# A nanobody against a MerR family regulator

The target is a MerR family transcriptional regulator from Oxalobacteraceae, possibly a single domain of the protein. Its binding site is largely helical, with adjoining loops, and mixes hydrophobic and charged side chains.

Target sequence: MNTDTTQWIILDDSSVCSAQHLIDVSGLSHAELERLIEAGTIVPVEQNAPPVTFSLRYVAIASTARRLRDDFELDVNGMVLALTLLRRIDEMEEQLAAARAQLGQITGTQA

Starting nanobody: QVQLVESGGGLVQPGRSLRLSCAASGYRISNKFVAWYRQAPGKQRELVASILDDGRPLYADSVKGRFTISRDNGKNTVYLQMNSLKPEDTAVYYCNVGWVDYWGQGTQVTVSS

The predicted pose of the binder on its target:
């Protein structure tokens, strides 16, 4: 009985996956994935709506976490920190790019 | 704003080759991880290949040895060279930039005799 689909977010069902899928394709353990979720590095689509699903983009992120763990012999805490810092750097680079664009409008167009 | 534009798809016969391109604008993909996914009709979208921050590729088992991912940082573009194409490679191919959940519109690849 699927009579009320108005609450059904048109999530691109082809662009989400389960936690088990992330584990299977990345090589992370269940515990490692849970730590990344707890840290906010991997965020479910809807935290309060079981079953918990994730954007498929996290497959590449989880694979990177596994590689960092293996390449640098990190424990779980080190892996989580490394990924958190990488996300933070990406965010700061985007903020810097946005600020530079705004300054270019102020200084470059008002001469 | 970030835009990803896939191109290079088409209809080809089995055994032939195609090269897909994902051109990025508004986001610099140098030394970042970028991935190609594909979705066949009635199937879940799946990872095909990714290129990591140090340039090392990862491939799905189904395409290993036939597909090569690469990037040209000067053109801000990621490529997927697809050789020895098979009918099971028929799908819409999407590129994705992982940290920011940006997807392109997809490019259709059809492998059919």
């Amino acid at each position: 009985m699927n009579t009320d689909t108005t609450q059904w977010i048109i999530l691109d069902d082809s662009s989400v996956c389960s936690a088990q899928h992330l584990i299977d394709v990345s090589g992370l353990s269940h515990a490692e994935l849970e730590r990344l979720i707890e840290a906010g590095t991997i965020v479910p689509v809807e935290q309060n709506a079981p079953p918990v699903t994730f954007s498929l983009r996290y497959v590449a992120i989880a694979s990177t976490a596994r590689r960092l763990r293996d390449d640098f012999e990190l424990d779980v805490n080190g892996m989580v920190l490394a990924l958190t810092l990488l996300r933070r750097i990406d965010e700061m680079e985007e903020q810097l790019a946005a600020a530079r664009a705004q300054l270019g409008q102020i200084t470059g167009t008002q001469a | 704003q970030v835009q990803l534009v896939e191109s290079g798809g088409g209809l080809v016969q089995p055994g032939r080759s195609l090269r897909l391109s994902c051109a990025a604008s508004g986001y610099r993909i140098s030394n970042k991880f970028v991935a190609w996914y594909r979705q066949a009709p009635g199937k879940q979208r799946e990872l095909v290949a990714s290129i990591l921050d140090d340039g090392r590729p990862l491939y799905a088992d189904s395409v290993k040895g036939r597909f090569t991912i690469s990037r040209d940082n000067g053109k801000n573009t990621v490529y997927l060279q697809m050789n020895s194409l098979k009918p099971e490679d028929t799908a819409v191919y999407y590129c994705n930039v992982g940290w920011v959940d940006y997807w392109g519109q997809g490019t259709q690849v059809t492998v059919s005799s």

Every structure and binding effect described here is inferred by computation, not measured. Residues are numbered sequentially along each chain, without an antibody numbering scheme. Each variant is built from and compared with the working design, the best so far, and headings name binder positions.

## 1. Positions 27, 33 and 98

The first variant changes tyrosine 27 to phenylalanine, phenylalanine 33 to tyrosine and glycine 98 to lysine. In CDR1, Tyr27 hydrogen-bonds to target Asp90 and lies against Glu94, while Phe33 rests on target Ala60, Ile61 and Thr64. Gly98, in CDR3, grazes target Ile61.

Predicted binding is greatly reduced, and no reliable complex emerges. Lysine may crowd the target helix, but the three mutations cannot be judged separately.

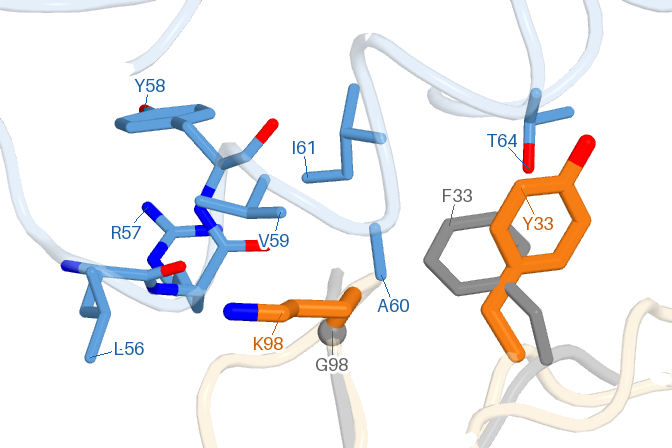
Phenylalanine 33 to tyrosine and glycine 98 to lysine, overlaid on the earlier pose near target Ala60, Ile61 and Thr64, with old side chains gray, new ones orange and target residues blue. These views use one predicted model apiece and draw its polar contacts as dashes; the text goes by what most predictions agree on, which may be fewer bonds.

## 2. Position 98

Here glycine 98 to proline is the sole mutation, at the residue that grazes target Ile61.

Computed binding goes down sharply, leaving no dependable pose. Proline restricts the backbone, perhaps in a way this particular design cannot accommodate.

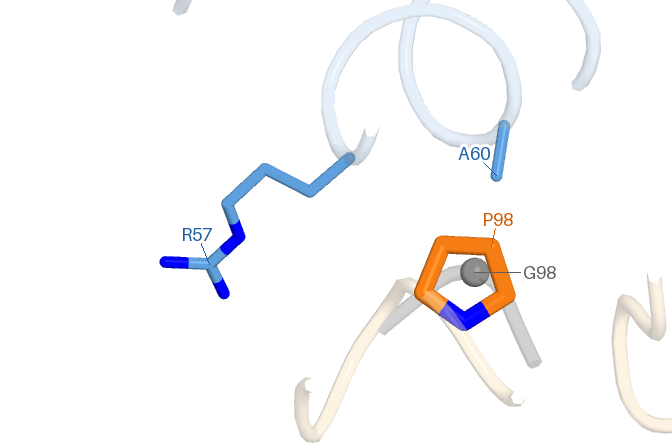
Glycine 98 to proline, beside target Arg57 and Ala60.

## 3. Position 101

Binder Asp101, in CDR3, hydrogen-bonds to target Ser55 and forms a salt bridge with Arg57. This variant changes aspartate 101 to leucine.

The mutation is predicted to diminish binding severely, and the model cannot place the binder with confidence. Leucine is similar in size but can make neither polar interaction, which probably explains the loss.

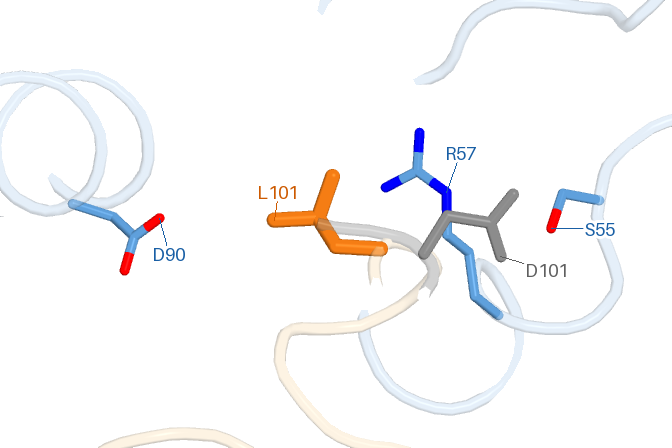
Aspartate 101 to leucine, overlaid on the earlier pose near target Ser55 and Arg57.

## 4. Positions 28, 31 and 53

The mutations are arginine 28 to threonine, asparagine 31 to arginine and aspartate 53 to serine. The two CDR1 residues have no stable target contact, whereas Asp53, in CDR2, forms a salt bridge with target Arg67.

Predicted binding is greatly improved, and this becomes the working design. Arg31 pairs with target Glu93, despite the like charge of target Arg100 nearby. Thr28 brushes target Glu94 and Ala97, and Ser53 brushes Leu86, Ile89 and Asp90. Binder Tyr27 and Lys32 lose their bonds to Asp90, while the Phe33 backbone gains one. The binder appears to settle differently, though no single mutation can be credited.

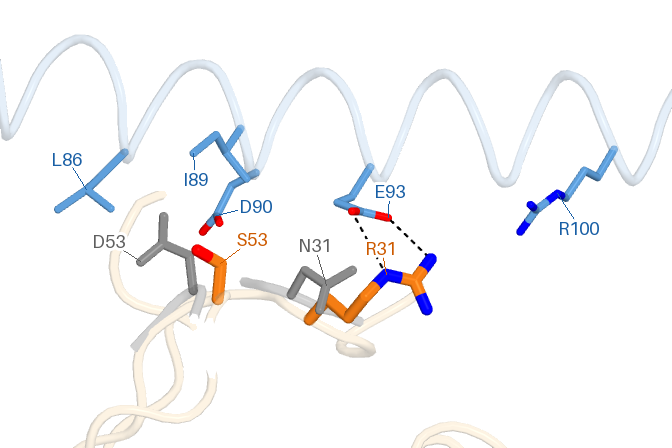
Asparagine 31 to arginine and aspartate 53 to serine near target Leu86, Asp90 and Glu93, with the old binder overlaid on the new pose.

## 5. Position 58

Next comes leucine 58 to aspartate, at a CDR2 residue lying against target Ser63 and Arg67.

Predicted binding is essentially unchanged, and leucine stays. Aspartate still touches Arg67 but forms no salt bridge, and binder Tyr37 loses contact with target Val59. An opposite charge nearby does not guarantee a useful pairing.

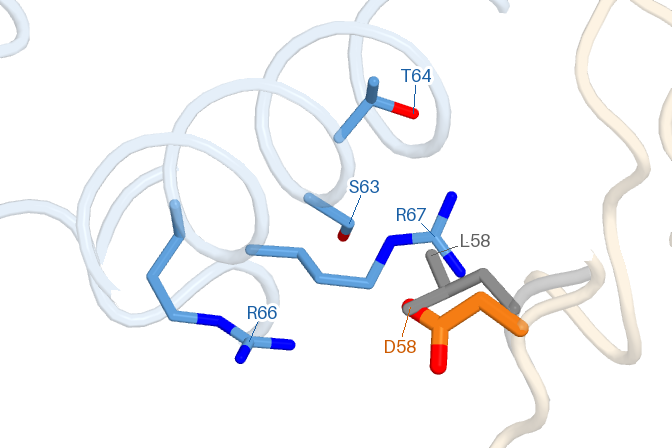
Leucine 58 to aspartate, beside target Ser63 and Arg67.

## 6. Position 56

In the working design, binder Arg56 of CDR2 leans on target Phe72. The mutation is arginine 56 to serine.

Computed binding goes up, and serine is carried forward. It makes no lasting contact, so new packing does not explain the gain. Removing a positive charge from the neighborhood of target Arg67 may help.

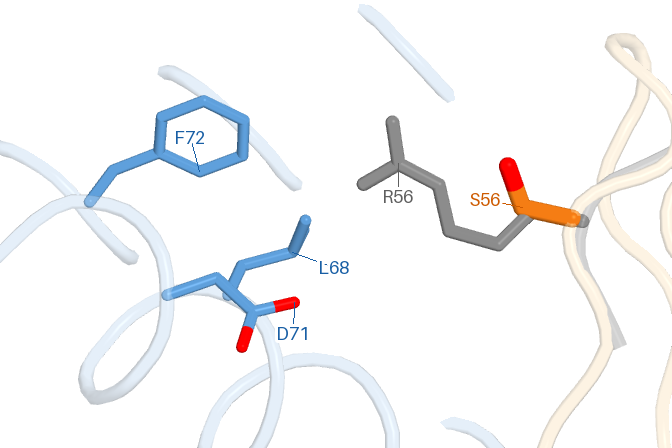
Arginine 56 to serine, near target Leu68, Asp71 and Phe72.

## 7. Position 99

This variant changes tryptophan 99 to glutamine. The CDR3 tryptophan nestles among target Ile61, Leu83, Leu86, Arg87 and Asp90, and its backbone hydrogen-bonds to Arg57.

Predicted binding falls steeply, with no trustworthy pose. A smaller, polar side chain probably cannot fill this largely hydrophobic pocket as the indole ring does.

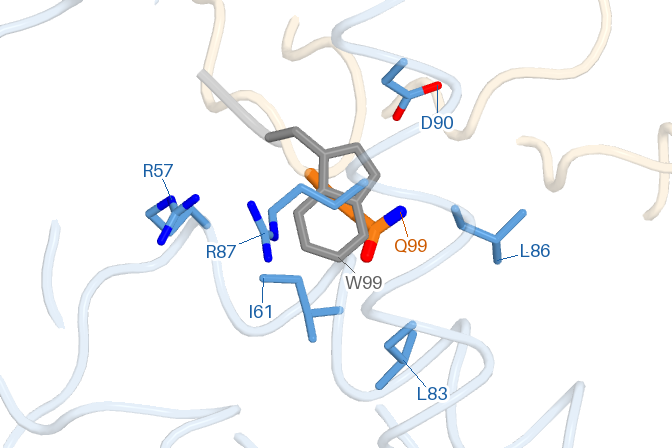
Tryptophan 99 to glutamine, among target Ile61, Leu83, Leu86 and Arg87.

## 8. Position 100

Binder Val100 only skims target Arg57. The mutation is valine 100 to proline.

The change is predicted to diminish binding greatly, and no convincing complex forms. So light a contact hardly explains this; proline may instead distort the loop between binder Trp99 and Asp101.

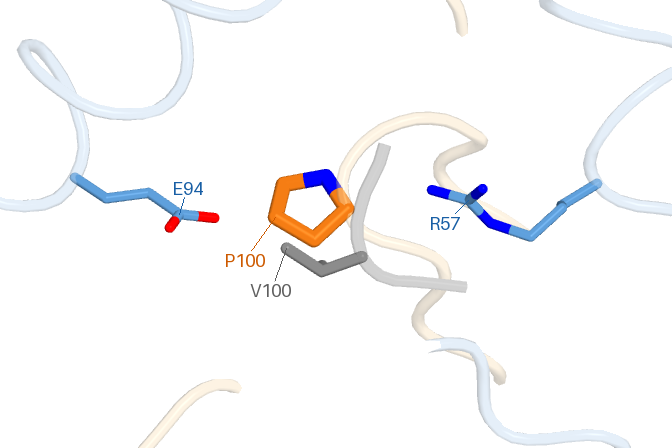
Valine 100 to proline, near target Arg57 and Glu94.

## 9. Position 98

Glycine 98 to proline is now made in a design carrying Thr28, Arg31, Ser53 and Ser56. Here the glycine backbone hydrogen-bonds to target Arg57.

Predicted binding is improved, and Pro98 joins the working design. It keeps the hydrogen bond and fits its ring against target Ala60 and Ile61. The contrast with variant 2 suggests that the intervening mutations create a pose that suits proline.

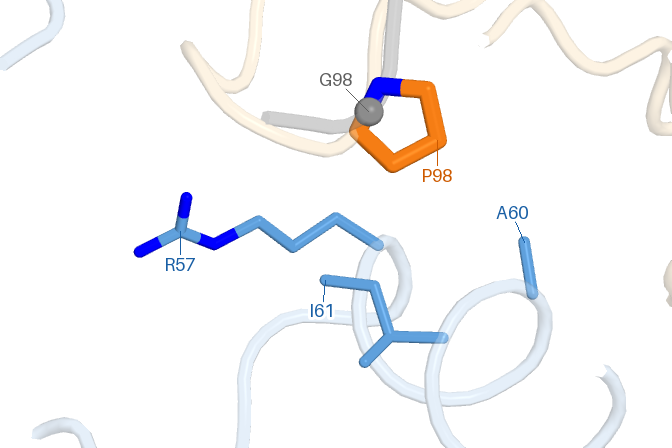
Glycine 98 to proline, beside target Arg57, Ala60 and Ile61.

## 10. Position 98

The next mutation, proline 98 to methionine, replaces the ring that meets target Ala60 and Ile61 and bonds through its backbone to Arg57.

Computed binding drops substantially, although methionine keeps all these partners. CDR1 contacts rearrange: Thr28 leaves target Ala97, Lys32 trades Glu94 for Asp90, and Phe33 trades Ala60 for Leu86. The longer, flexible side chain may nudge the binder out of position.

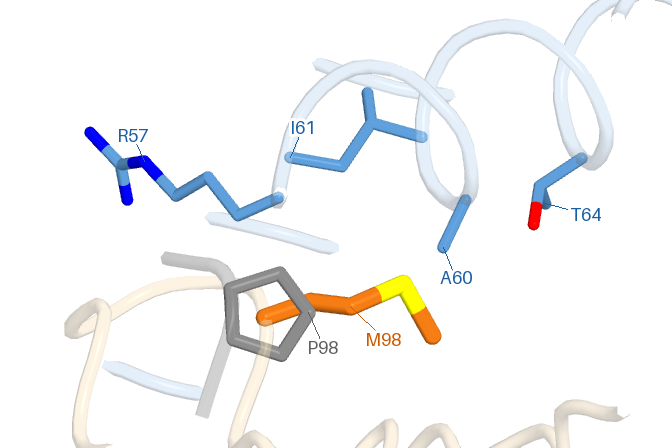
Proline 98 to methionine, near target Arg57, Ala60 and Ile61.

## 11. Positions 33, 56 and 102

This variant combines phenylalanine 33 to tyrosine, serine 56 to tryptophan and tyrosine 102 to serine. Phe33 rests on target Ala60 and Ile61, Ser56 grazes Arg67, and Tyr102 has no stable partner.

Predicted binding is reduced. Tyr33 adds hydrogen bonds to target Thr64 and the backbone of Ala60 and Ile61, and Trp56 covers Arg67, Leu68 and Asp71. Ser102 stays unengaged, while binder Thr28 loses target Ala97. The added contacts do not bring a gain, and the cause is unresolved.

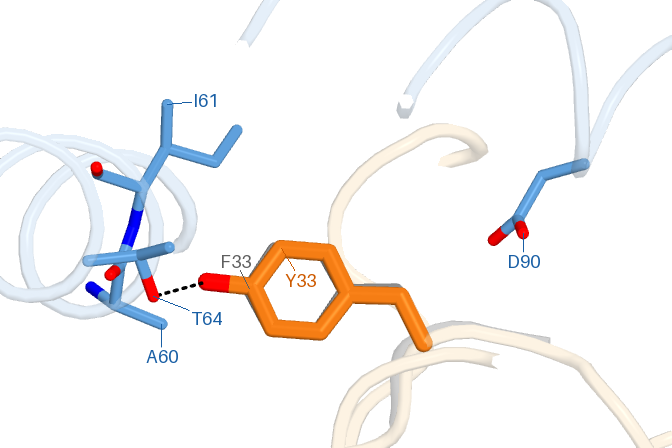
Phenylalanine 33 to tyrosine, beside target Ala60, Ile61 and Thr64.

## 12. Position 31

Changing arginine 31 to asparagine restores the starting residue where the arginine forms a salt bridge with target Glu93.

Computed binding stays about level, and Arg31 is retained. Asparagine touches Glu93 without the salt bridge, which therefore seems dispensable. The gain in variant 4 probably owes more to Thr28, Ser53 or both.

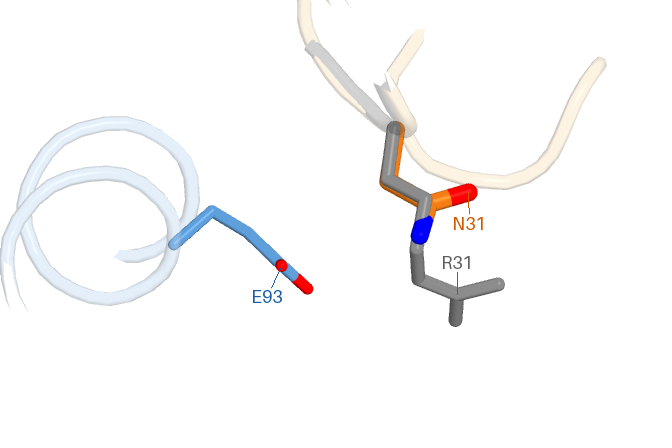
Arginine 31 to asparagine, beside target Glu93.

## 13. Positions 27, 50 and 98

The mutations are tyrosine 27 to tryptophan, serine 50 to lysine and proline 98 to leucine. Tyr27 lies against target Glu94, Ser50 of CDR2 brushes Thr64, and Pro98 meets Arg57, Ala60 and Ile61.

Together they are predicted to diminish binding heavily, leaving the pose uncertain. All three add bulk, so crowding is plausible, and trouble at position 98 would echo the methionine result.

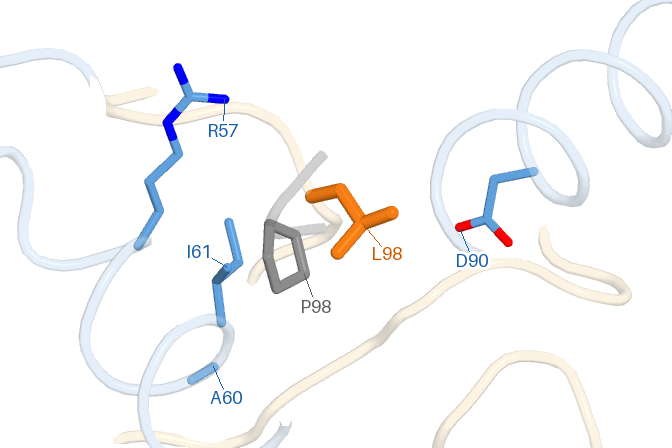
Proline 98 to leucine, overlaid on the earlier pose near target Arg57, Ala60 and Ile61.

## 14. Positions 56, 96 and 101

This variant changes serine 56 to alanine, asparagine 96 to glutamate and aspartate 101 to tyrosine. Ser56 and Asn96 lightly touch target Arg67 and Arg57, respectively, while Asp101 engages Ser55 and Arg57.

Computed binding goes down by a wide margin. The Ala56 backbone bonds to target Arg67, Glu96 lies against Arg57, and Tyr101 hydrogen-bonds to Arg57. Neither of the latter two restores the salt bridge, and the Ser55 bond disappears, as does binder Gln44's packing against target His21. Losing Asp101 is a likely, though not isolated, cause.

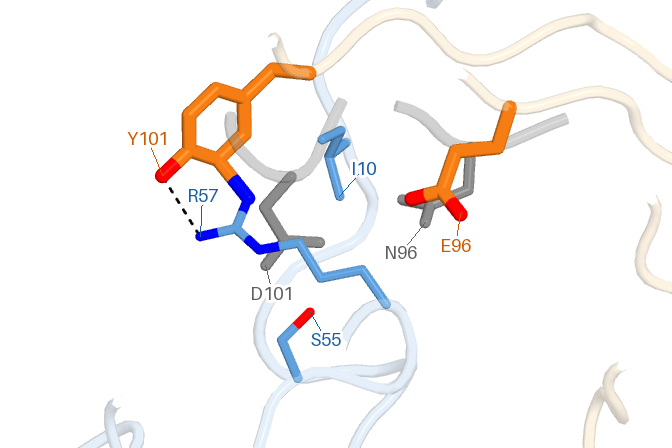
Aspartate 101 to tyrosine and asparagine 96 to glutamate, near target Ser55 and Arg57.

## 15. Positions 27, 56 and 101

Here the mutations are tyrosine 27 to phenylalanine, serine 56 to arginine and aspartate 101 to serine. The old residues contact target Glu94, Arg67, and the Ser55 and Arg57 pair, respectively.

Predicted binding is much reduced, with no credible pose. The variant both reverses the earlier gain at position 56 and removes the charge at 101, and either could contribute.

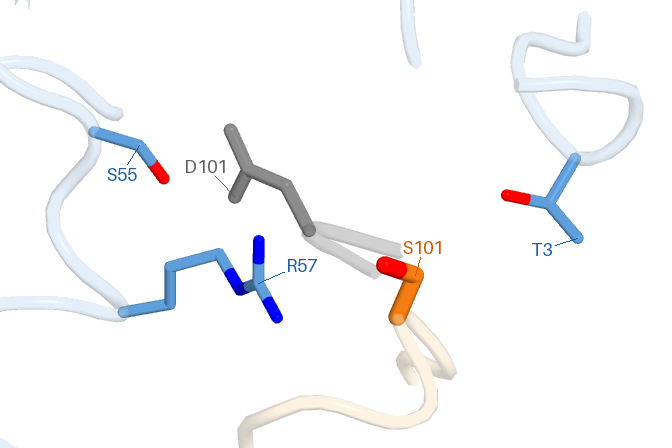
Aspartate 101 to serine, near target Ser55 and Arg57.

## 16. Position 100

Valine 100 to proline is now made with Pro98 in place. The valine still just reaches target Arg57.

Computed binding again falls sharply, and the binder has no well-defined placement. Proline appears to disturb this part of the loop in both backgrounds.

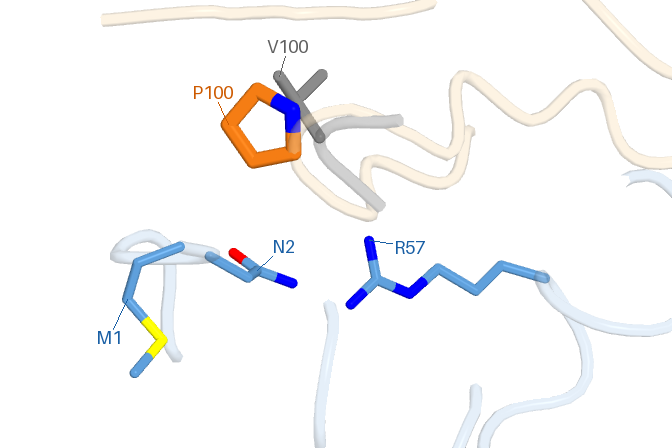
Valine 100 to proline, overlaid on the earlier pose near target Arg57.

## What the target wants from a binder

The best design is variant 9, which carries Thr28, Arg31, Ser53, Ser56 and Pro98. Its predicted binding is greatly improved over the start, and its interface is modelled with confidence.

Final nanobody: QVQLVESGGGLVQPGRSLRLSCAASGYTISRKFVAWYRQAPGKQRELVASILSDGSPLYADSVKGRFTISRDNGKNTVYLQMNSLKPEDTAVYYCNVPWVDYWGQGTQVTVSS

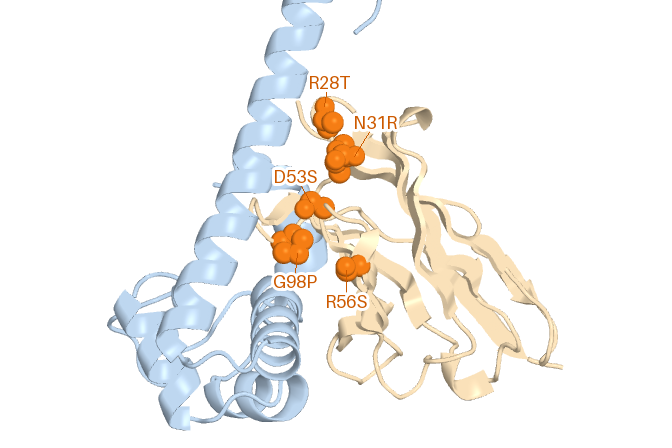
The final complex, with the target pale blue, the binder pale orange and side chains that differ from the start as orange spheres.

The predictions favor a closely fitted CDR3. Position 99 calls for a large aromatic side chain, tryptophan here, in the pocket of target Ile61, Leu83 and Leu86. Position 101 calls for aspartate facing target Ser55 and Arg57. At position 98, compact proline suits target Ala60 and Ile61, but only in the context of the earlier CDR1 and CDR2 mutations.

Around this core, binder Phe33 covers the same helix, and Tyr27, Thr28 and Lys32 meet target Glu94. Framework residues Tyr37, Arg45, Leu47 and Trp103 cover target Leu56 and Val59, though they are never mutated here. The predictions also favor serine over arginine at position 56, and Thr28 and Ser53 as introduced together, while tolerating asparagine at 31 and aspartate at 58.

They argue against long side chains at 98, a smaller polar residue at 99, proline at 100 and loss of the acid at 101. Extra contacts alone are no assurance of better predicted binding.